Designing a nanobody against a bacterial peptidyl-prolyl cis-trans isomerase

The site on this bacterial peptidyl-prolyl cis-trans isomerase poses a problem of mixed chemistry. Aromatic and aliphatic side chains lie beside an arginine and loops with exposed backbone, so a binder must cover nonpolar surface without depriving polar groups of partners.

Target sequence: MLSDRDWLVRREAAAGLVGLGAPGPEPAPLELGRDVAWYREGLLQTAPPRRLELQTERGSFQIELAGREAPLTVLSFLKLAGQGYFDGLAFHRVVPDFVVQGGDPRGDGWGGPGYALRDEINRLRYGRGAVGMALSGPDTGGSQFFVTLSPQPHLDGGYTVFGRVVAGLEVLDRVRQGDRILAVREVAAGRAGLR

Starting nanobody: QVQLVESGGGLVQAGGSLRLSCAASRRLGLDLDIAWFRQAPGKEREFVAKIDWADGSTTYGDSVKGRFTISRDKGKNTVYLQMDSLKPEDTAVYYCAAGSSFTPSTSESYFKYWGQGTQVTVSS

Here is the predicted structure of the unmutated complex.
């Protein structure tokens, strides 16, 4: 199946070499062992581009998930989608020229899936159609997501970007507060040659 | 980094009114809730009111509903707290704070930026 044990052993040995003065960048505070292995496993599962179609009362749009930049966020989102978690949930907050926000089982901005994700802040920017994880503070992401309707540079570096809309962006311009996600299904990514 | 500066506190007789202002040092992002909290001596900070900077929606603490009104002026980059029918138990230091509007909370631990506070004293 996998040679994860060999990789994990080599990873811990490499961390030890850095601590003994081996050349390399100053290490961030890394949690050796299990967290590193889980992060790498998530990256392997989500690194190929994956696409979800969200069917709404106003039509469908597709997001391409940023598995390389936010593997654990993407893995969580895929698992929730595959469980039908988003089916019937409202876009509970729609702010013209800012965002469409959904994924809250309570429908009022206060709900989530019962767990929190570590932030996976990355270099992706909030242009029109970026998909971000809603937060109340550091490391509070759950199931709520938002899609930007126009560039929002004030969000860059503050919220995990984990996807982008690649089809049906105009549907989001028609979404109104209270509209529901009818279904979420994985769809085939486009041909090779993705830019 | 945003700095928040409160003003408008002071001494007022019971039944009177005050208007607090919270001015931000930079244009506030559309991802922010702006809130007022208060702390009386020896007590925990108490949520008073908050407003979504982007859409203007408001939430009030039970002890101030019907008496206090939060509002905003985006052009002046300022949030206001109009306090009417003041009671001696409203005596406190009032703080302006900012936190995320995406997953809103009334708990102080979810507010990232805080002002220095302004004293409100309500006498009998």

Residues are numbered sequentially along each chain, rather than by an antibody convention. Nothing was measured in a laboratory: all structures and outcomes were computed.

At the start, the nanobody's CDR3 placed F102 among target F98, V99, Q101, A134, F146, L155 and Y159, while its neighbours met the target loops around S136 and W110. CDR1 reached target F98, L155 and Y159, and CDR2 formed a salt bridge with target R93. Each step edited the baseline, the best design up to that point.

Step 1. P104T, in CDR3, was predicted to weaken binding. The proline had rested against target G109 and W110. Threonine kept the G109 contact and formed hydrogen bonds to W110 and the D108 backbone, but neighbouring binder T103 lost its hold on target A134 and L135. The new bonds apparently did not repay that disturbance.

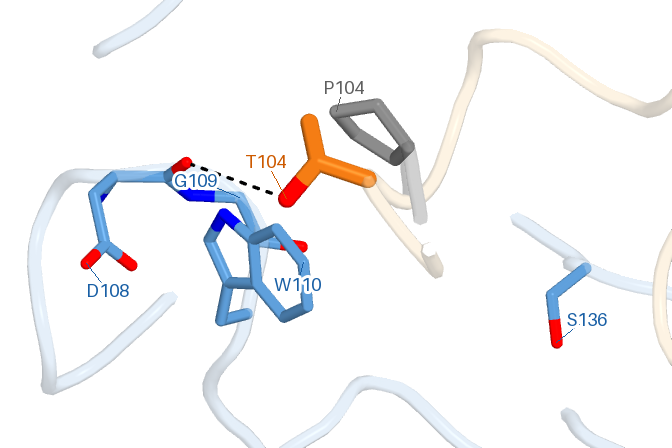
P104T beside target D108, G109 and W110, with the old side chain gray, the new one orange and target residues blue. The close-ups each come from a single predicted structure, whose polar contacts are dashed; only those that persist from model to model count as bonds in the text.

Step 2. F102H gave a large predicted loss, and the complex could no longer be modelled reliably. Phenylalanine had filled the largely hydrophobic pocket, with its backbone hydrogen-bonded to target Q101. Histidine is smaller and more polar, and burying its ring nitrogens there was probably costly.

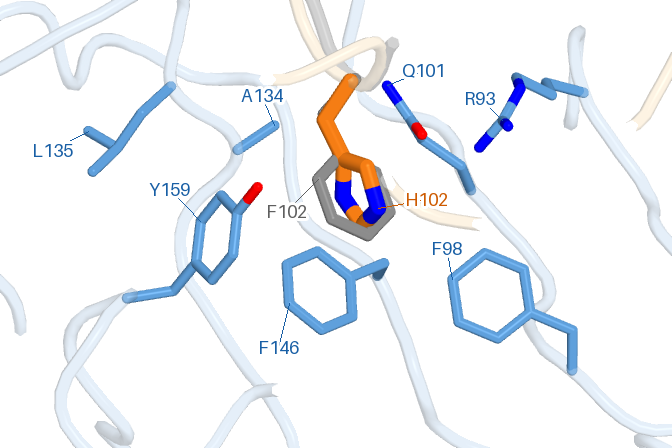
F102H among target F98, Q101, F146 and Y159.

Step 3. L30S, P104S and T106P together were predicted to bind far worse, with no dependable structure. Binder L30 had covered target F98, P104 had met target G109 and W110, and T106 had grazed W110. The serines offered less nonpolar surface and the new proline constrained CDR3, but these effects could not be separated.

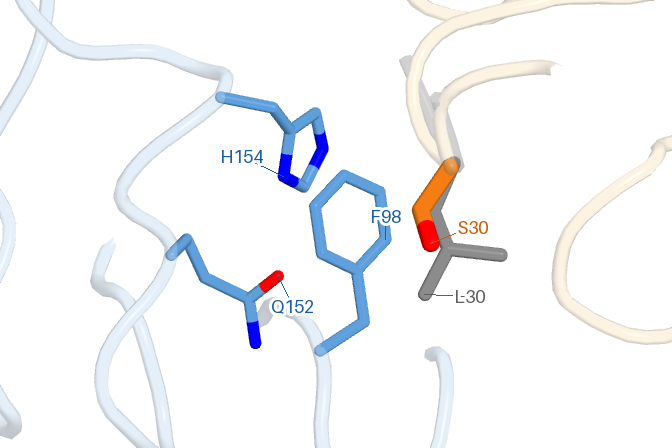
L30S near target F98, Q152 and H154.

Step 4. T103L, in CDR3, produced a large predicted gain and entered the baseline. Threonine had contacted target A134, L135 and S136. Leucine retained these contacts, hydrogen-bonded to L135 and S136 through its own backbone, and also reached T140 and Q144. It probably filled the space more completely, with no need for a hydroxyl. Elsewhere, binder L30 gained a backbone hydrogen bond to target R93 and binder K50 met target W110, while binder D31 lost target Y159.

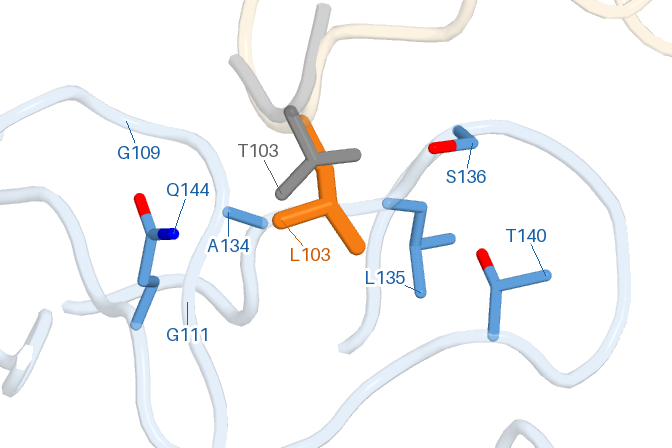
T103L beside target A134, L135, S136, T140 and Q144.

Step 5. With S100Y, L103F and S105A, all in CDR3, the design was expected to be a weaker binder. Y100 lay against target S136, G137 and Y159 but lacked serine's hydrogen bonds to Y159 and the L135 backbone. F103 reached target W110 while giving up T140 and its backbone hydrogen bonds, and A105 also met W110. The rings may have traded well-placed polar interactions for bulk, although no edit was tested alone.

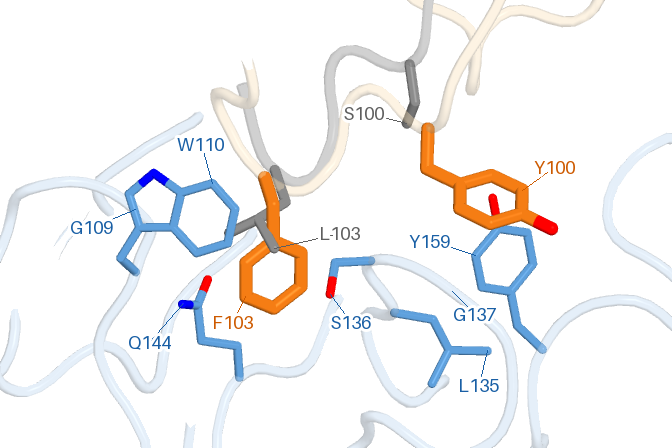
L103F and S100Y near target W110, L135, S136 and Y159.

Step 6. G29E, T59F and T106I were jointly predicted to strengthen binding, and all were carried forward. In CDR1, E29 reached target H154, where glycine had made no stable contact. In CDR2, F59 settled against target W110, which threonine had only brushed, while I106 preserved CDR3's contact with the same ring. Binder D31 regained its hydrogen bond to target Y159. Better coverage of the tryptophan was a plausible contributor, but the comparison supported only the set.

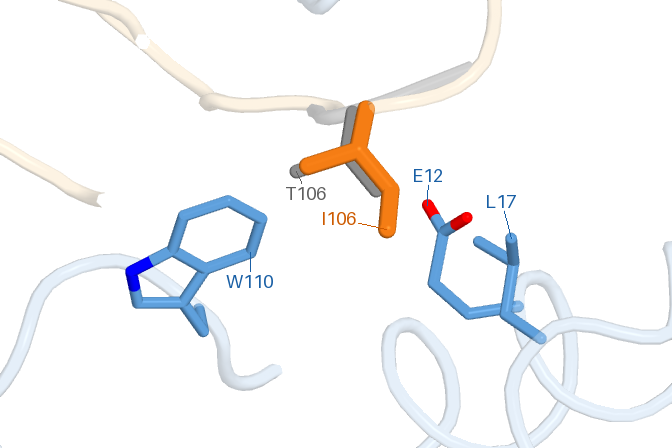
T106I near target E12, L17 and W110, with the old binder laid onto the new pose.

Step 7. The combination of L30R, F102Y and I106K was predicted to be strongly deleterious, and its placement on the target was uncertain. It put charges where binder L30 had covered target F98 and binder I106 had covered target W110, and added a hydroxyl to the pocket ring. Any of these polar groups could have been responsible.

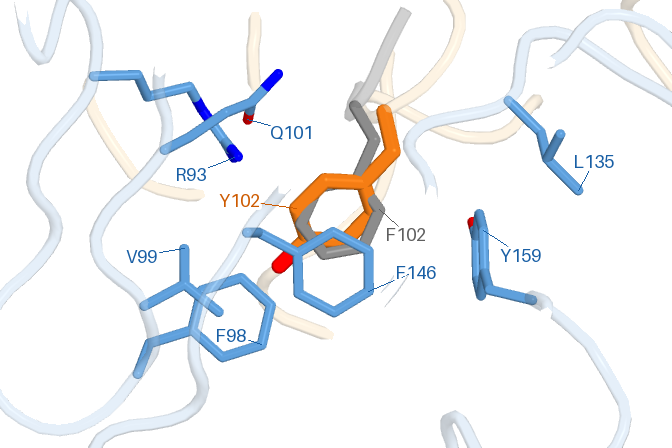
F102Y near target F98, V99, Q101 and F146, with the variant laid onto the earlier design's pose.

Step 8. The reversion F59T was a predicted loss, so phenylalanine stayed. Both residues contacted target W110, and the contacts alone did not explain the difference. The larger ring may have covered the indole better in this particular design.

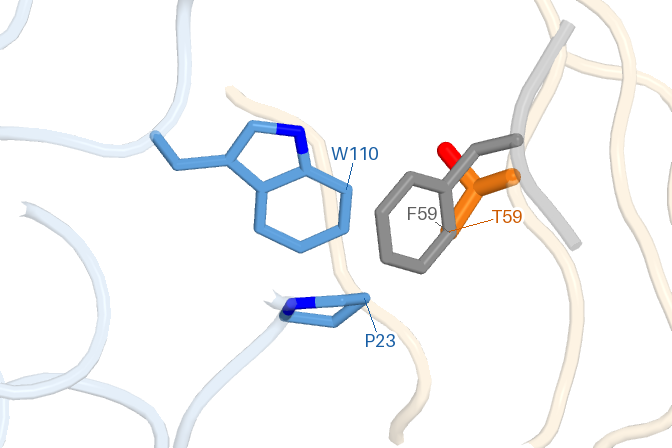
F59T near target P23 and W110.

Step 9. K50L, F102Y and S105D made a design expected to be a much weaker binder, for which no trustworthy complex emerged. Binder K50 had lain against target W110, and S105 at the fringe of target W110 and S136. F102Y was shared with step 7, raising the suspicion that the pocket could not accommodate a hydroxyl, although tyrosine was never tested alone.

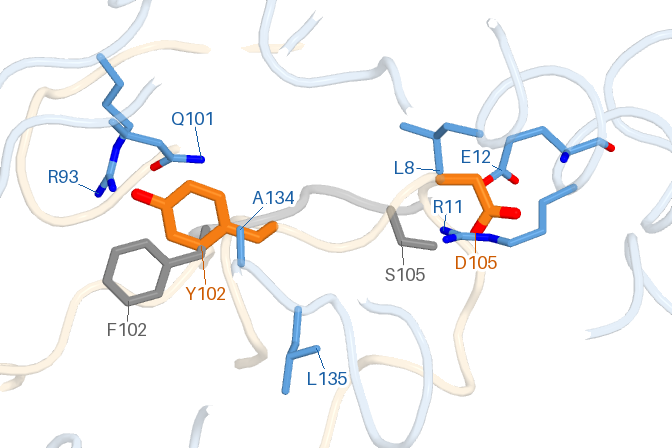
F102Y and S105D with target R11, R93, Q101 and L135, the variant laid onto the earlier design's pose.

Step 10. S100I was predicted to bind worse. Isoleucine still touched target S136 and Y159 but could not reproduce serine's hydrogen bonds to Y159 and the L135 backbone. Binder L30 also lost its bond to target R93, and binder L103 its contact with target T140. Nonpolar bulk seemed a poor substitute for the hydroxyl.

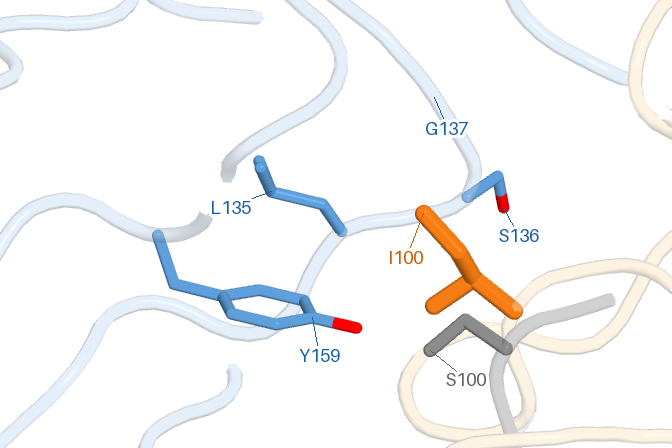
S100I beside target L135, S136 and Y159.

Step 11. A large predicted loss followed F59T, F102L and I106P, leaving the binding geometry unresolved. Binder F59 and I106 had both flanked target W110, and F102 had occupied the pocket. Leucine is hydrophobic but lacks a broad, flat ring and may have fitted poorly. The accompanying edits prevented a firm assignment.

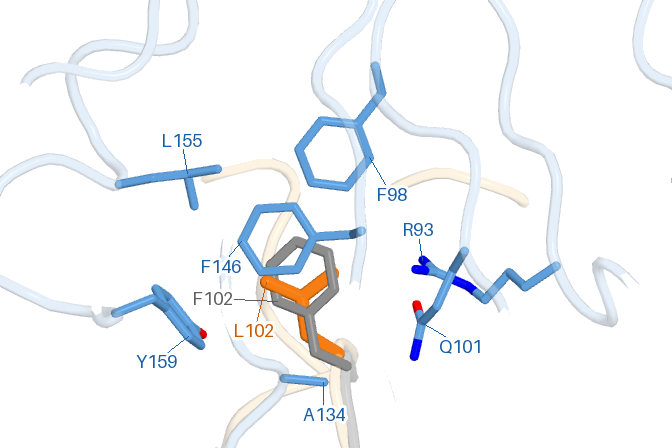
F102L among target F98, F146, L155 and Y159.

Step 12. D31G, D55N and S101E were predicted to weaken binding severely, and no credible arrangement was found. Binder D31 had touched target L155 and hydrogen-bonded to Y159, while binder D55 and S101 had engaged target R93 through a salt bridge and a hydrogen bond, respectively. Several polar links were altered at once, and offering a glutamate near the arginine did not rescue the set.

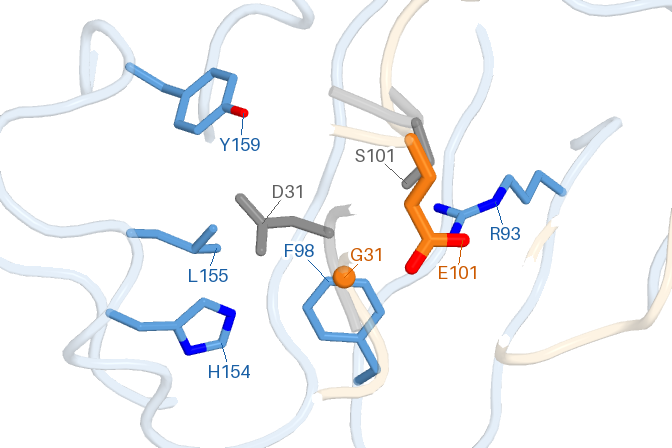
D31G and S101E near target R93, L155 and Y159.

Step 13. S107A, in CDR3, was predicted to be neutral and was not retained. Neither residue made a persistent contact with the target, so the hydroxyl presumably had little to contribute.

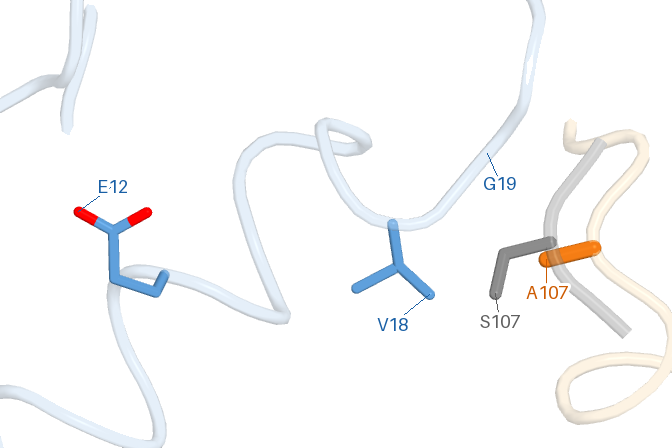
S107A with target E12, V18 and G19.

Step 14. For S100G, the predicted loss was large. Glycine lacked serine's hydrogen bonds and only skimmed target S136 and Y159. Binder L30 lost its bond to target R93, although binder I106 gained a backbone bond to target E12. Taken with step 10, this suggested that serine supplied both hydrogen bonding and a close fit; glycine may also have loosened the loop.

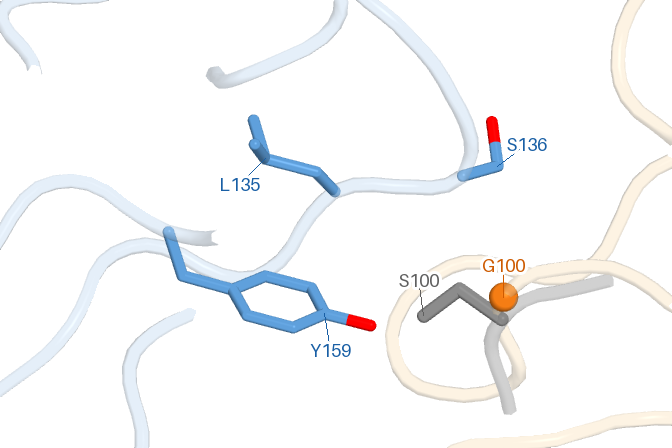
S100G beside target L135, S136 and Y159.

Step 15. D52W, S105H and Y110L together were predicted to bind much worse. W52 lay against target R93 without aspartate's salt bridge, and H105 met target S136. Binder L110 kept only a faint contact with the target S136–T140 loop that tyrosine had covered. The nanobody shifted, and binder S100 lost its bond to target L135, so the damage could not be localized to one edit.

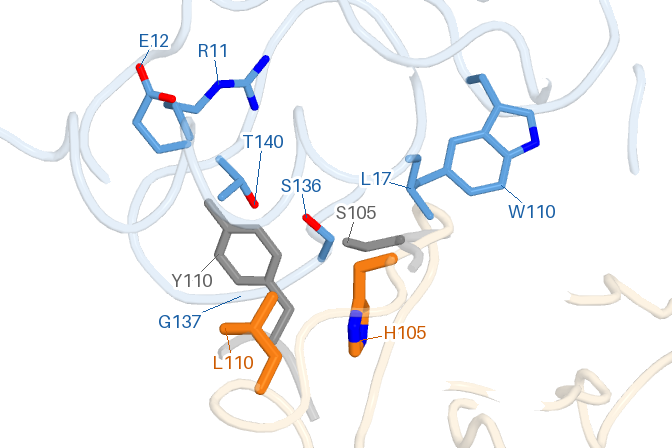
Y110L and S105H near target W110, S136, G137 and T140.

Step 16. P104K was predicted to be beneficial and joined the baseline. Lysine kept proline's contacts with target G109 and W110 and added a backbone-to-backbone hydrogen bond with G109, while binder F59 reached target P23. Unlike proline, lysine has a backbone NH, but so did the threonine of step 1. Its long aliphatic stem may have mattered by preserving the fit against W110, evidently enough to offset a positive charge near target R93.

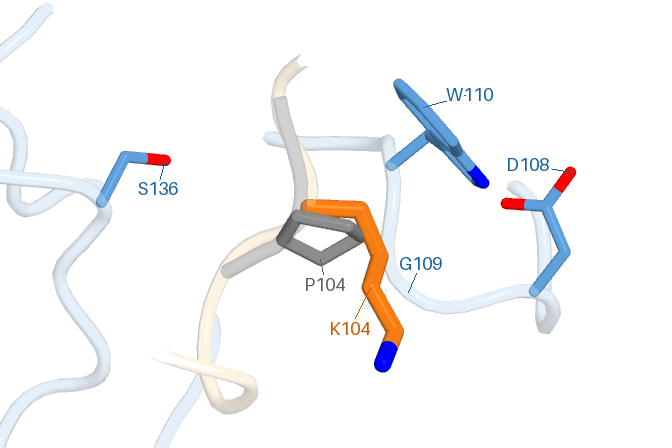
P104K beside target D108, G109 and W110.

Step 17. A54W, in CDR2, was predicted to weaken binding greatly. Alanine had touched target V95, and tryptophan extended that contact to P96. However, binder D55 lost its salt bridge to target R93, binder D31 switched its hydrogen bond from target Y159 to H154, and binder S100 lost contact with target S136. The large ring probably displaced interactions worth more than the surface it added.

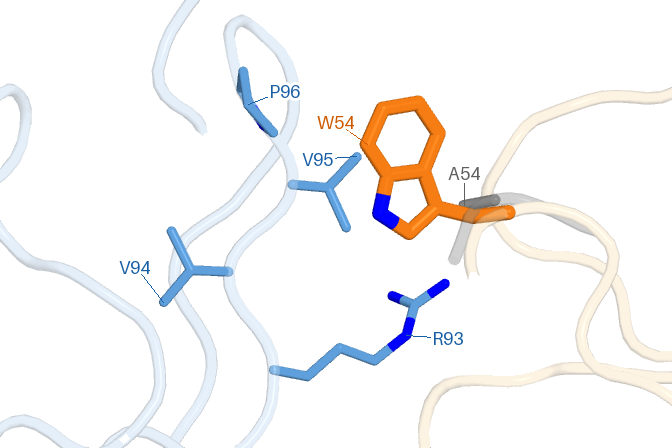
A54W near target R93, V95 and P96.

Step 18. F59T, tried on the baseline that now contained K104, left predicted binding essentially unchanged and was not adopted. Threonine kept the contact with target W110 but not P23. The contacts did not explain the contrast with step 8, and the value of phenylalanine appeared to depend on the surrounding design.

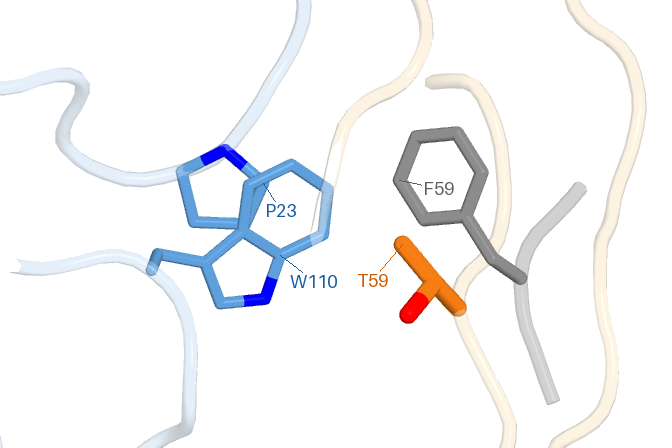
F59T beside target P23 and W110.

The best design was the baseline reached in step 16, carrying G29E, T59F, T103L, P104K and T106I. It was predicted to bind far better than the starting nanobody, and its interface was modelled with confidence.

Final nanobody: QVQLVESGGGLVQAGGSLRLSCAASRRLELDLDIAWFRQAPGKEREFVAKIDWADGSTFYGDSVKGRFTISRDKGKNTVYLQMDSLKPEDTAVYYCAAGSSFLKSISESYFKYWGQGTQVTVSS

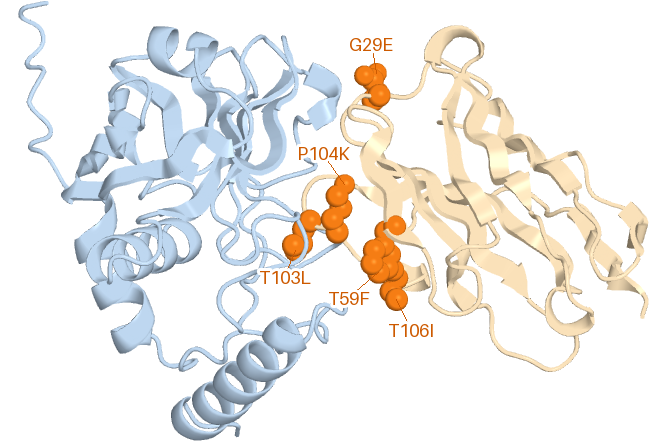
The final complex, with the target pale blue, the binder pale orange and side chains that differ from the start shown as orange spheres.

Against this target, the predictions favored an interface centred on CDR3. They favored phenylalanine at binder position 102 for the hydrophobic pocket, leucine at 103 along the target A134–T140 segment, and serine at 100 for hydrogen bonds to target L135 and Y159. Lysine suited binder position 104, beside target G109 and W110. Binder K50, F59 and I106 also surrounded that tryptophan, although the benefit of F59 depended on context and I106 was never isolated.

Around this core, the favored design kept binder D52, D55 and S101 on target R93, binder L30 on target F98, binder D31 on target Y159, and binder Y110 over the target S136 loop. Evidence for these came from combined edits and is less specific. The predictions argued against a polar ring at binder position 102, removing the serine at 100, threonine at 104, and a bulky residue at 54. Added surface was favored where it left the existing hydrogen bonds and salt bridges largely intact.